Designing a minibinder against 4-carboxymuconolactone decarboxylase

A phenylalanine on one helix of 4-carboxymuconolactone decarboxylase, from Actinomycetes, lay at the center of the site addressed by this 90-residue minibinder. All structures here were modeled, so every effect on binding is a prediction and not a measurement.

Target: MEDPLSPHLTSPWRTPMSSQAEGPTDGGAVPRSPREPYEEGLKVRREVLGDAHVDRALAGTTGFTADFQDLITRYAWGEIWTRPGLDRRTRSCITLTALVARGHLEELAMHVRAARRNGLTADEIKEVLLQTAVYCGVPAANSAFAVAQRVLAEDGDI

Starting binder: SEYEKYKNANVRLAFRVMRRGFRREARKALREGASREQILEAGRKALEGMKELVMELPGFFGGMSLEEVVERLYELYKRELEEILREERQ

Backbone model:
């Protein structure tokens, strides 16, 4: 039985090919380039995280990490963030909450900026963090508030 | 292989692709005359870049911290390089 959490590599849950190293056999009627999910993922990644960040991340990629860079662009960005079942605003709320719950404050700073790009206001980000006080605990939420206040102030949003 | 035992599929997939990339680059570097130490330093530097990239992804590695993943990947790199060196001498 294949792992449903790895849609690129196995099982019917997986849809597009995950890398150039895995040449696909066309099972459909329309030819598909291995680059199409990557290109869609890169577009969303830039829209969510901003061009400056993505440019730096790509410039920092080497031959040692290129396959991983390709994988996360195809998977996280090209297959998850592009799904129609939840909009980007909702996905940002989920992402912020997960980061508070796990205590990943550096990643939280990045995703506060991403939430603004996805259309959340500073007030809406505040509401998300208030929600996390109930389910993640007040100390975690307080740490998250400190990060979010700093980032939003730096960016002129508050 | 050893990393296939991780229950988090993201960890297994990441290790597989990072192993493949390391082996490819290490063999290329050996052909260009790089020392063992130069190859491992380049791998370590690349793992620092991976930390920047994975910051985009909250909890991609489940219960493993990003620092722990980087440490385990560097351990994997050391083993893979020794294996490559044995293969190249055969």
């Amino acid at each position: 039985m294949e792992d449903p959490l790895s849609p690129h590599l196995t099982s019917p849950w997986r849809t597009p090919m995950s890398s150039q190293a895995e040449g696909p056999t066309d099972g459909g009627a329309v030819p598909r380039s291995p680059r199409e999910p990557y290109e869609e993922g890169l577009k969303v990644r830039r829209e969510v995280l901003g061009d400056a960040h993505v440019d730096r991340a790509l410039a920092g990629t080497t031959g040692f990490t290129a396959d991983f860079q390709d994988l996360i662009t195809r998977y996280a960005w090209g297959e998850i963030w592009t799904r129609p079942g939840l909009d980007r605003r909702t996905r940002s709320c989920i992402t912020l909450t997960a980061l508070v719950a796990r205590g990943h404050l550096e990643e939280l700073a990045m995703h506060v900026r991403a939430a603004r790009r996805n259309g959340l206001t500073a007030d809406e980000i505040k509401e998300v963090l208030l929600q996390t006080a109930v389910y993640c605990g007040v100390p975690a939420a307080n740490s998250a508030f400190a990060v979010a206040q700093r980032v939003l102030a730096e960016d002129g949003d508050i | 292989s050893e990393y296939e035992k991780y229950k988090n599929a993201n960890v297994r997939l990441a290790f597989r692709v990072m192993r493949r990339g390391f082996r490819r680059e290490a063999r290329k570097a050996l052909r260009e005359g790089a020392s063992r130490e130069q190859i491992l330093e380049a791998g370590r530097k690349a793992l620092e870049g991976m930390k920047e990239l994975v910051m985009e992804l909250p909890g991609f590695f489940g219960g493993m911290s990003l620092e722990e993943v980087v440490e385990r990947l560097y351990e994997l790199y050391k083993r893979e390089l020794e294996e490559i060196l044995r293969e190249e001498r055969q």

That phenylalanine, Phe68, met both binder helices 1 and 2 and the loop after them. Each step changed the parent, meaning the best binder so far.

1. Should G21R be made, the model predicted, recognition of the target would deteriorate sharply. Gly21, in helix 1, had only grazed target Gly63, Phe64 and Asp67, and with arginine no reliable complex emerged. There was probably too little room for a long side chain, even with an acid nearby.

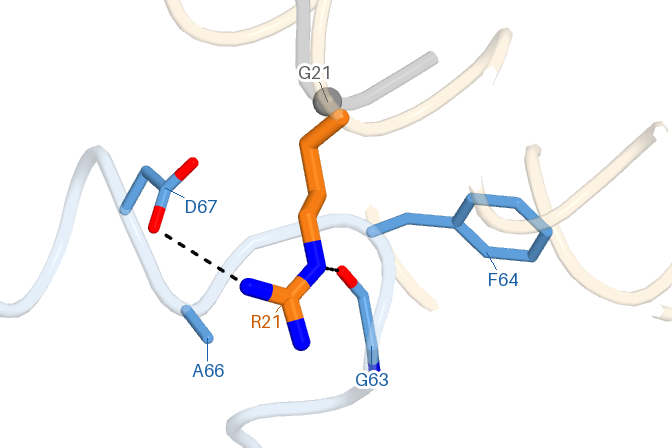
G21R near target Gly63, Phe64 and Asp67, with the old side chain gray, the new one orange and target residues blue. Only one of the repeated predictions is pictured each time, with dashes for its possible hydrogen bonds; the description keeps to bonds found in a majority of the models.

2. V17E+E25D+E56D versus the parent: much weaker predicted binding. In helix 1, Val17 had rested on target Asp67 and Phe68, and Glu25 on target Gly63 and Phe64. In helix 2, Glu56 had formed a salt bridge with target Arg45 and hydrogen bonds with His53, Trp77 and His111. The variant could not be placed with confidence. An acid beside Asp67 or the shortening of either glutamate could have been responsible.

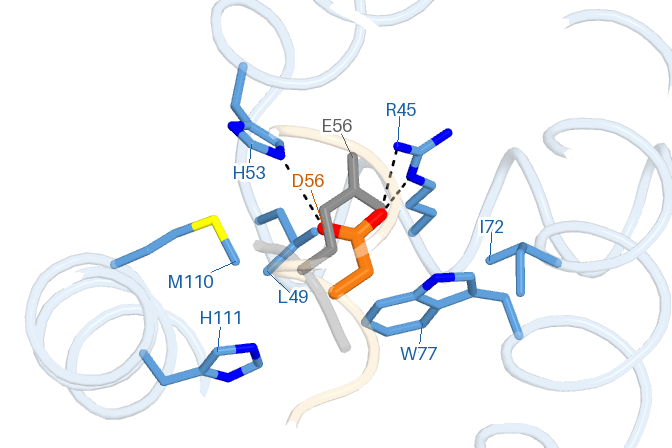
E56D among target Arg45, His53, Trp77 and His111.

3. With E25A in place, computed binding was far weaker than for the parent. Alanine still touched target Phe64 but no longer reached Gly63. Binder Arg24 also lost its hydrogen bond to the Gly63 backbone, and more distant bonds to target Arg102 and His111 disappeared. The length of Glu25 may have helped seat helix 1 against this target loop.

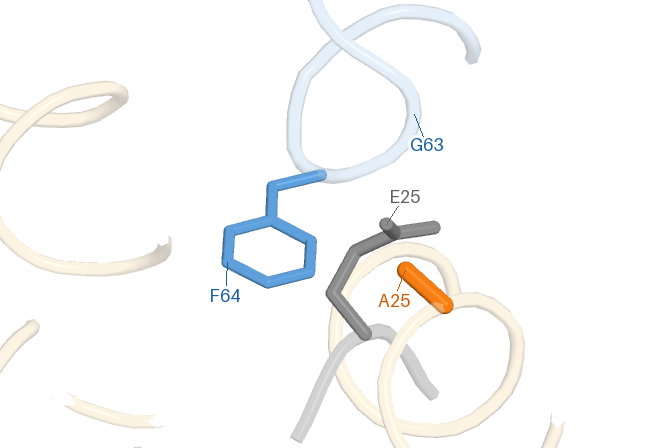
E25A beside target Gly63 and Phe64.

4. The expected effect of L13I+E56D+P58Y on affinity was severely detrimental. Leu13, in helix 1, had contacted target Leu9 and Leu71, and Pro58, in the loop, had lain against target Leu99. No dependable arrangement was found for the variant. E56D had now appeared in two poor combinations, which made it suspect without isolating its effect.

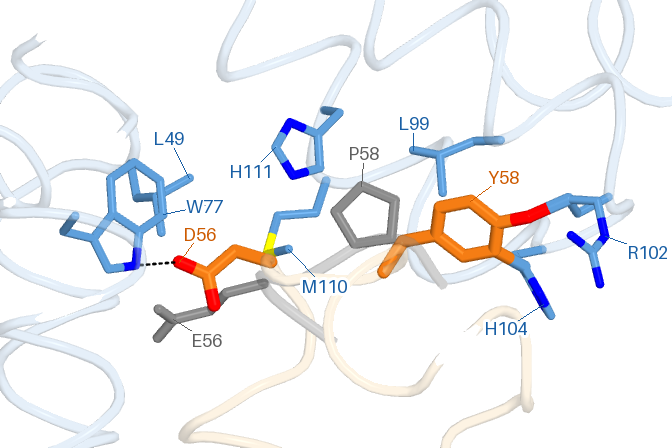
E56D and P58Y near target Trp77, Leu99, His104 and His111.

5. The short version for E56V: likely worse binding. Valine kept nonpolar contact with target Leu49 and Met110, but the salt bridge and hydrogen bonds of Glu56 were gone. A new hydrogen bond from binder Asn10 to target Tyr75 did not make up the difference. Hydrophobic contact alone seemed insufficient in this partly polar pocket.

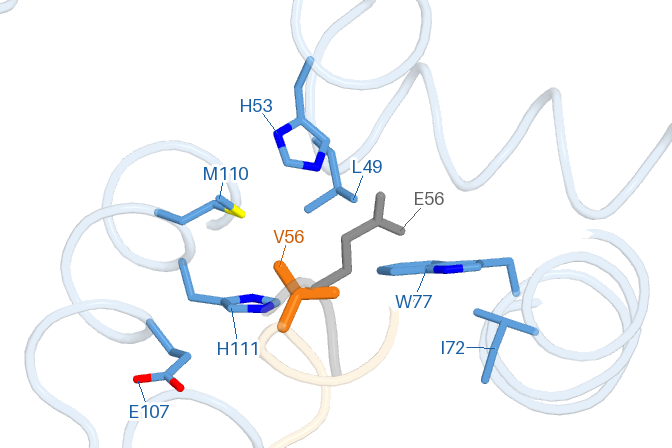
E56V among target Leu49, His53, Trp77 and Met110.

6. Should F61Y be made, predicted recognition would continue essentially unaltered. Either ring at this loop position leaned on target Phe68, and the added hydroxyl found no partner on the target. A backbone hydrogen bond from binder Gly62 to target Arg102 was lost at little apparent cost. The parent was retained.

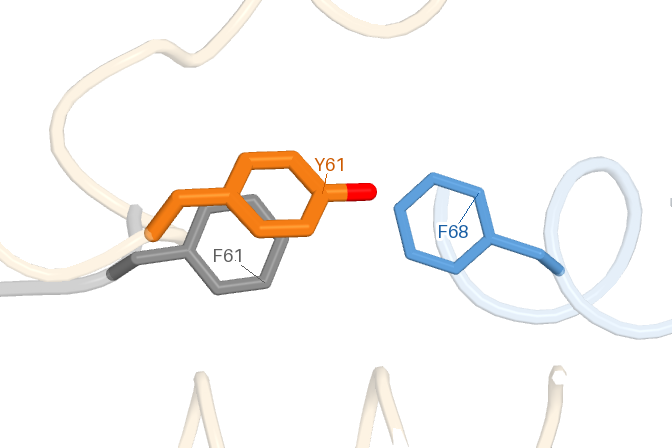
F61Y against target Phe68.

7. R24N versus the parent: weaker modeled binding. From helix 1, Arg24 had paired with target Asp67 and donated a hydrogen bond to the Gly63 backbone. Asparagine, shorter and neutral, held no lasting contact with the target. Both reach and positive charge probably mattered here.

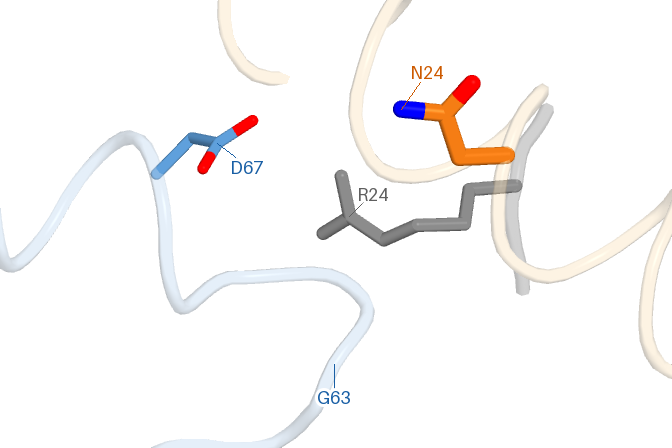
R24N near target Gly63 and Asp67.

8. With L53R in place, predicted binding was much weaker than for the parent. Leu53, in helix 2, had nestled against target Phe68, Gln69 and Ile72, whereas the arginine variant yielded no credible complex. Burying a charge against this largely nonpolar patch was the likely penalty.

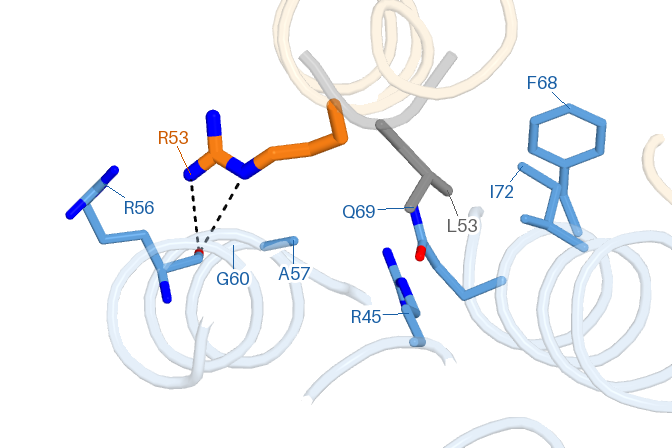
L53R facing target Phe68, Gln69 and Ile72.

9. The computed effect of A14M on affinity was beneficial. Like alanine, methionine at this helix 1 position contacted target Phe68, but its longer, flexible side chain presumably covered the ring more fully. Elsewhere, binder Glu52 gained contact with target Arg56 and binder Glu56 packed against Trp77, while the hydrogen bonds to target His111 and Arg102 lapsed. This variant became the parent.

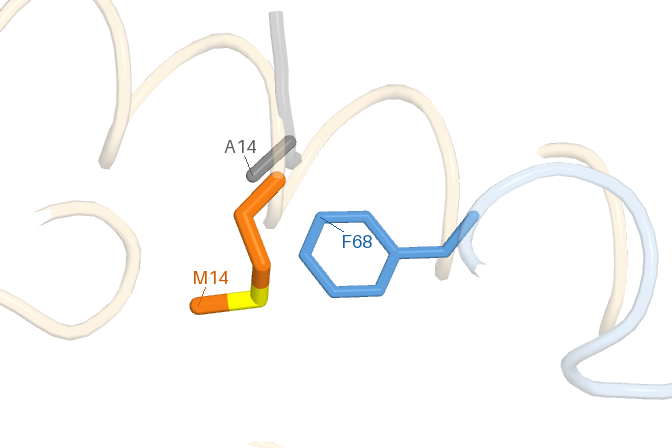
A14M against target Phe68.

10. The short version for E52Y: likely better binding. Glu52, in helix 2, had lain along target His53, Arg56 and Ala57, forming a salt bridge with the arginine. Tyrosine gave up that bridge but kept all three neighbors, suggesting that a broad ring suited this surface better than a charge. Binder Glu56 also regained its backbone hydrogen bond to target His111. The change was carried forward.

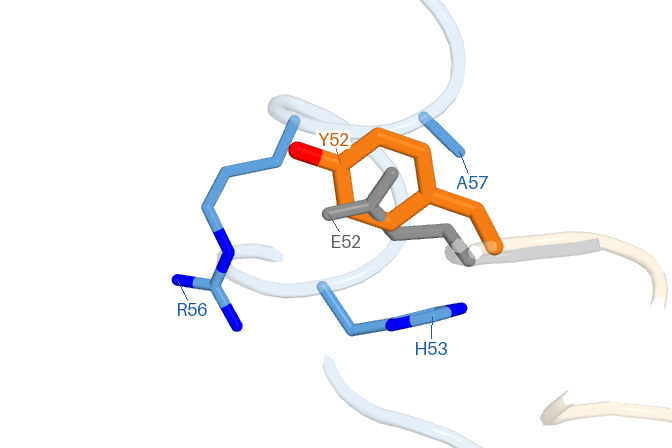
E52Y alongside target His53, Arg56 and Ala57.

11. Should P58L be made, modeled recognition would deteriorate greatly. In the current parent, Pro58 fitted against target Leu99, His104 and Glu107. Leucine kept His104 and made a backbone hydrogen bond to Glu107, but it lost Leu99, and binder Glu56 lost its bond to target His111. Proline restricts the backbone and lacks an amide hydrogen, so it may have held the loop in a shape that the new bond could not compensate for.

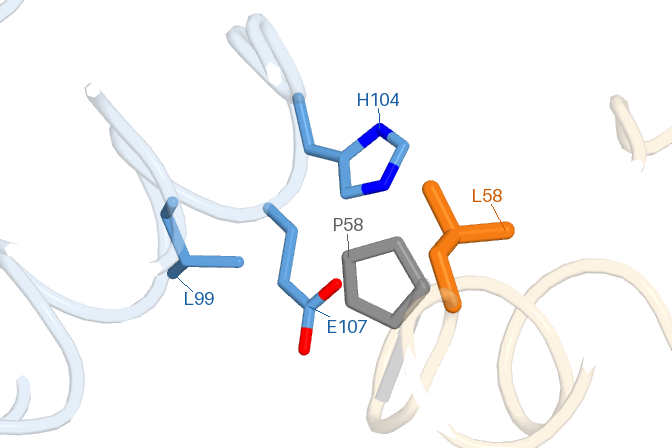
P58L near target Leu99, His104 and Glu107.

12. E56Q versus the parent: far weaker predicted binding. Glutamine has nearly the shape of glutamate, yet the variant found no convincing position on the target. The comparison pointed to the negative charge, since an amide cannot form the salt bridge with target Arg45 and presents different hydrogen-bonding groups to His53 and Trp77.

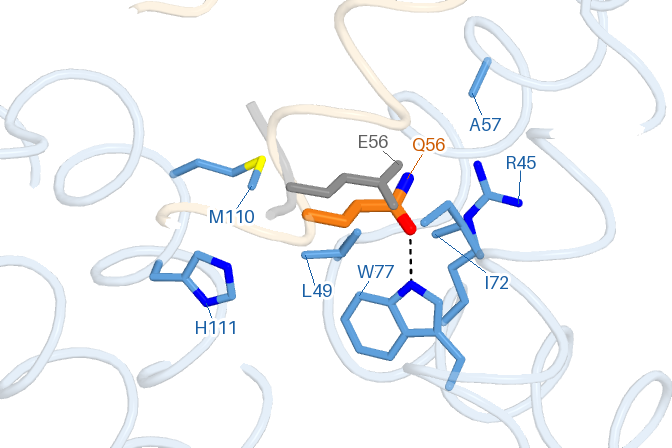
E56Q among target Arg45, Leu49, Trp77 and His111.

13. With G49N+Y52F+L53Y in place, computed binding was stronger than for the parent. All three changes lay in helix 2. Gly49 had just brushed target Gly60, whereas asparagine packed against it and hydrogen-bonded to the backbone of target Ala57. Phe52 kept the contacts of tyrosine with target His53, Arg56 and Ala57, so the hydroxyl appeared dispensable. Tyr53 set a larger, uncharged side chain on target Phe68, Gln69 and Ile72. No single change could be credited, and all three entered the parent.

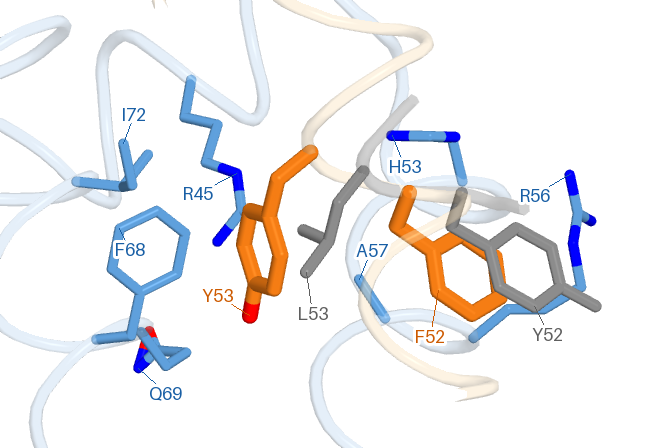
L53Y and Y52F with target His53, Arg56, Ala57, Phe68, Gln69 and Ile72.

14. The predicted effect of E56T on affinity was strongly detrimental. Threonine offered a hydroxyl but neither the reach nor the charge with which glutamate had engaged target Arg45, His53 and Trp77, and no trustworthy complex resulted. The contacts did not explain why the similarly sized valine had cost less, although it was tested in an earlier parent.

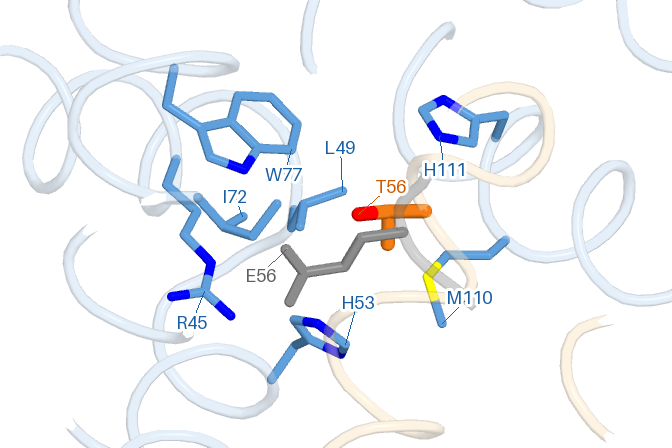
E56T among target Arg45, His53, Trp77 and His111.

15. The short version for A46V: likely worse binding. Ala46, in helix 2, had sat against target Phe64. Valine kept this contact and added Thr62, but binder Asn49 lost its hydrogen bond to target Ala57. The branched side chain may have nudged the helix out of position.

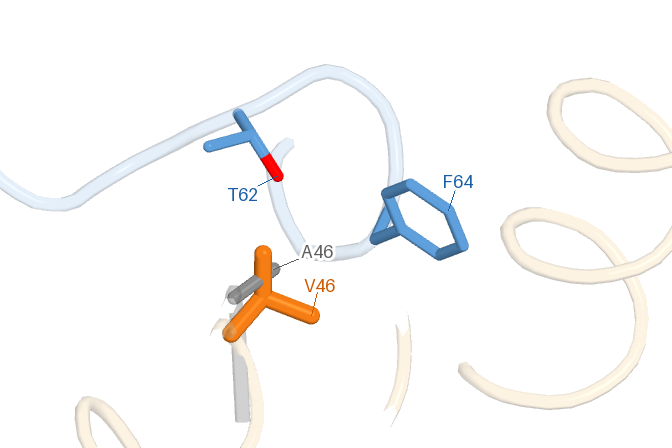
A46V beside target Thr62 and Phe64.

16. Should A46S be made, expected recognition would remain about the same. Serine also touched target Thr62 and Phe64, but it left the hydrogen bond of binder Asn49 intact. This suggested that the bulk of valine, more than the added contact, had caused the previous loss. Alanine was retained.

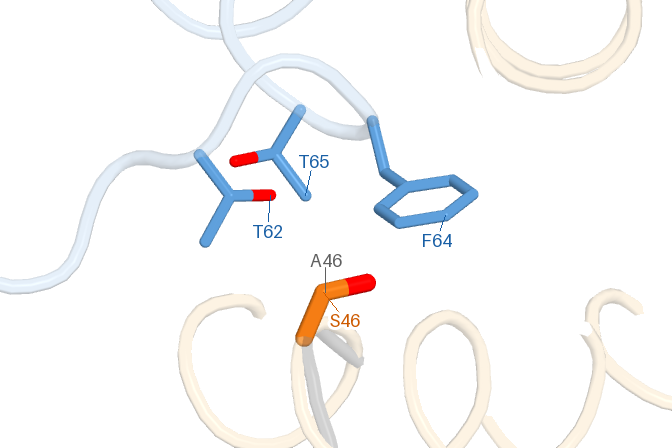
A46S near target Thr62, Phe64 and Thr65.

The best design was the product of step 13, differing from the start by A14M+G49N+E52F+L53Y. Its interface was modeled with confidence, and its predicted binding was far better than that of the starting binder.

Final binder: SEYEKYKNANVRLMFRVMRRGFRREARKALREGASREQILEAGRKALENMKFYVMELPGFFGGMSLEEVVERLYELYKRELEEILREERQ

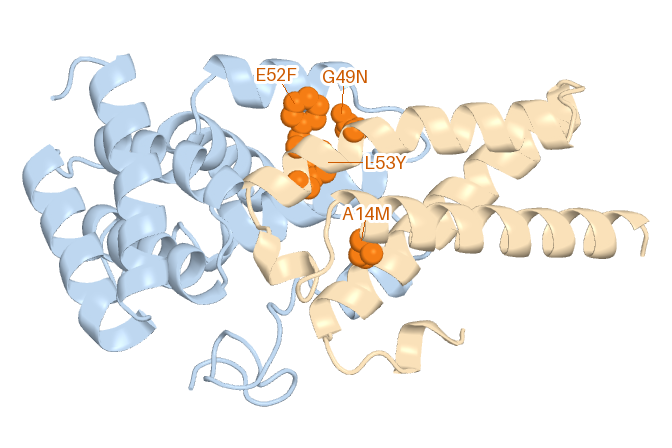
The whole final complex, with the target pale blue, the binder pale orange and side chains that differ from the start shown as orange spheres.

For this target, the predictions favored generous nonpolar coverage of Phe68 and Ile72, supplied by binder Met14 and Tyr53 together with Val17, Met18, Met50, Phe60 and Phe61. They favored an aromatic ring at binder position 52 along target His53, Arg56 and Ala57, with Asn49 bonding to the adjacent backbone as part of the same improved helix. Two charged anchors were preferred: binder Glu56 at target Arg45, His53 and Trp77, and binder Arg24 at target Asp67 and Gly63. Near target Phe64, the binder did best with glycine at 21, the full length of glutamate at 25 and a small residue at 46, while its loop preferred proline at 58. The models argued against bulk at 21 or 46, arginine at 53, trimming residue 24 or 25, leucine at 58, and every tested replacement of Glu56.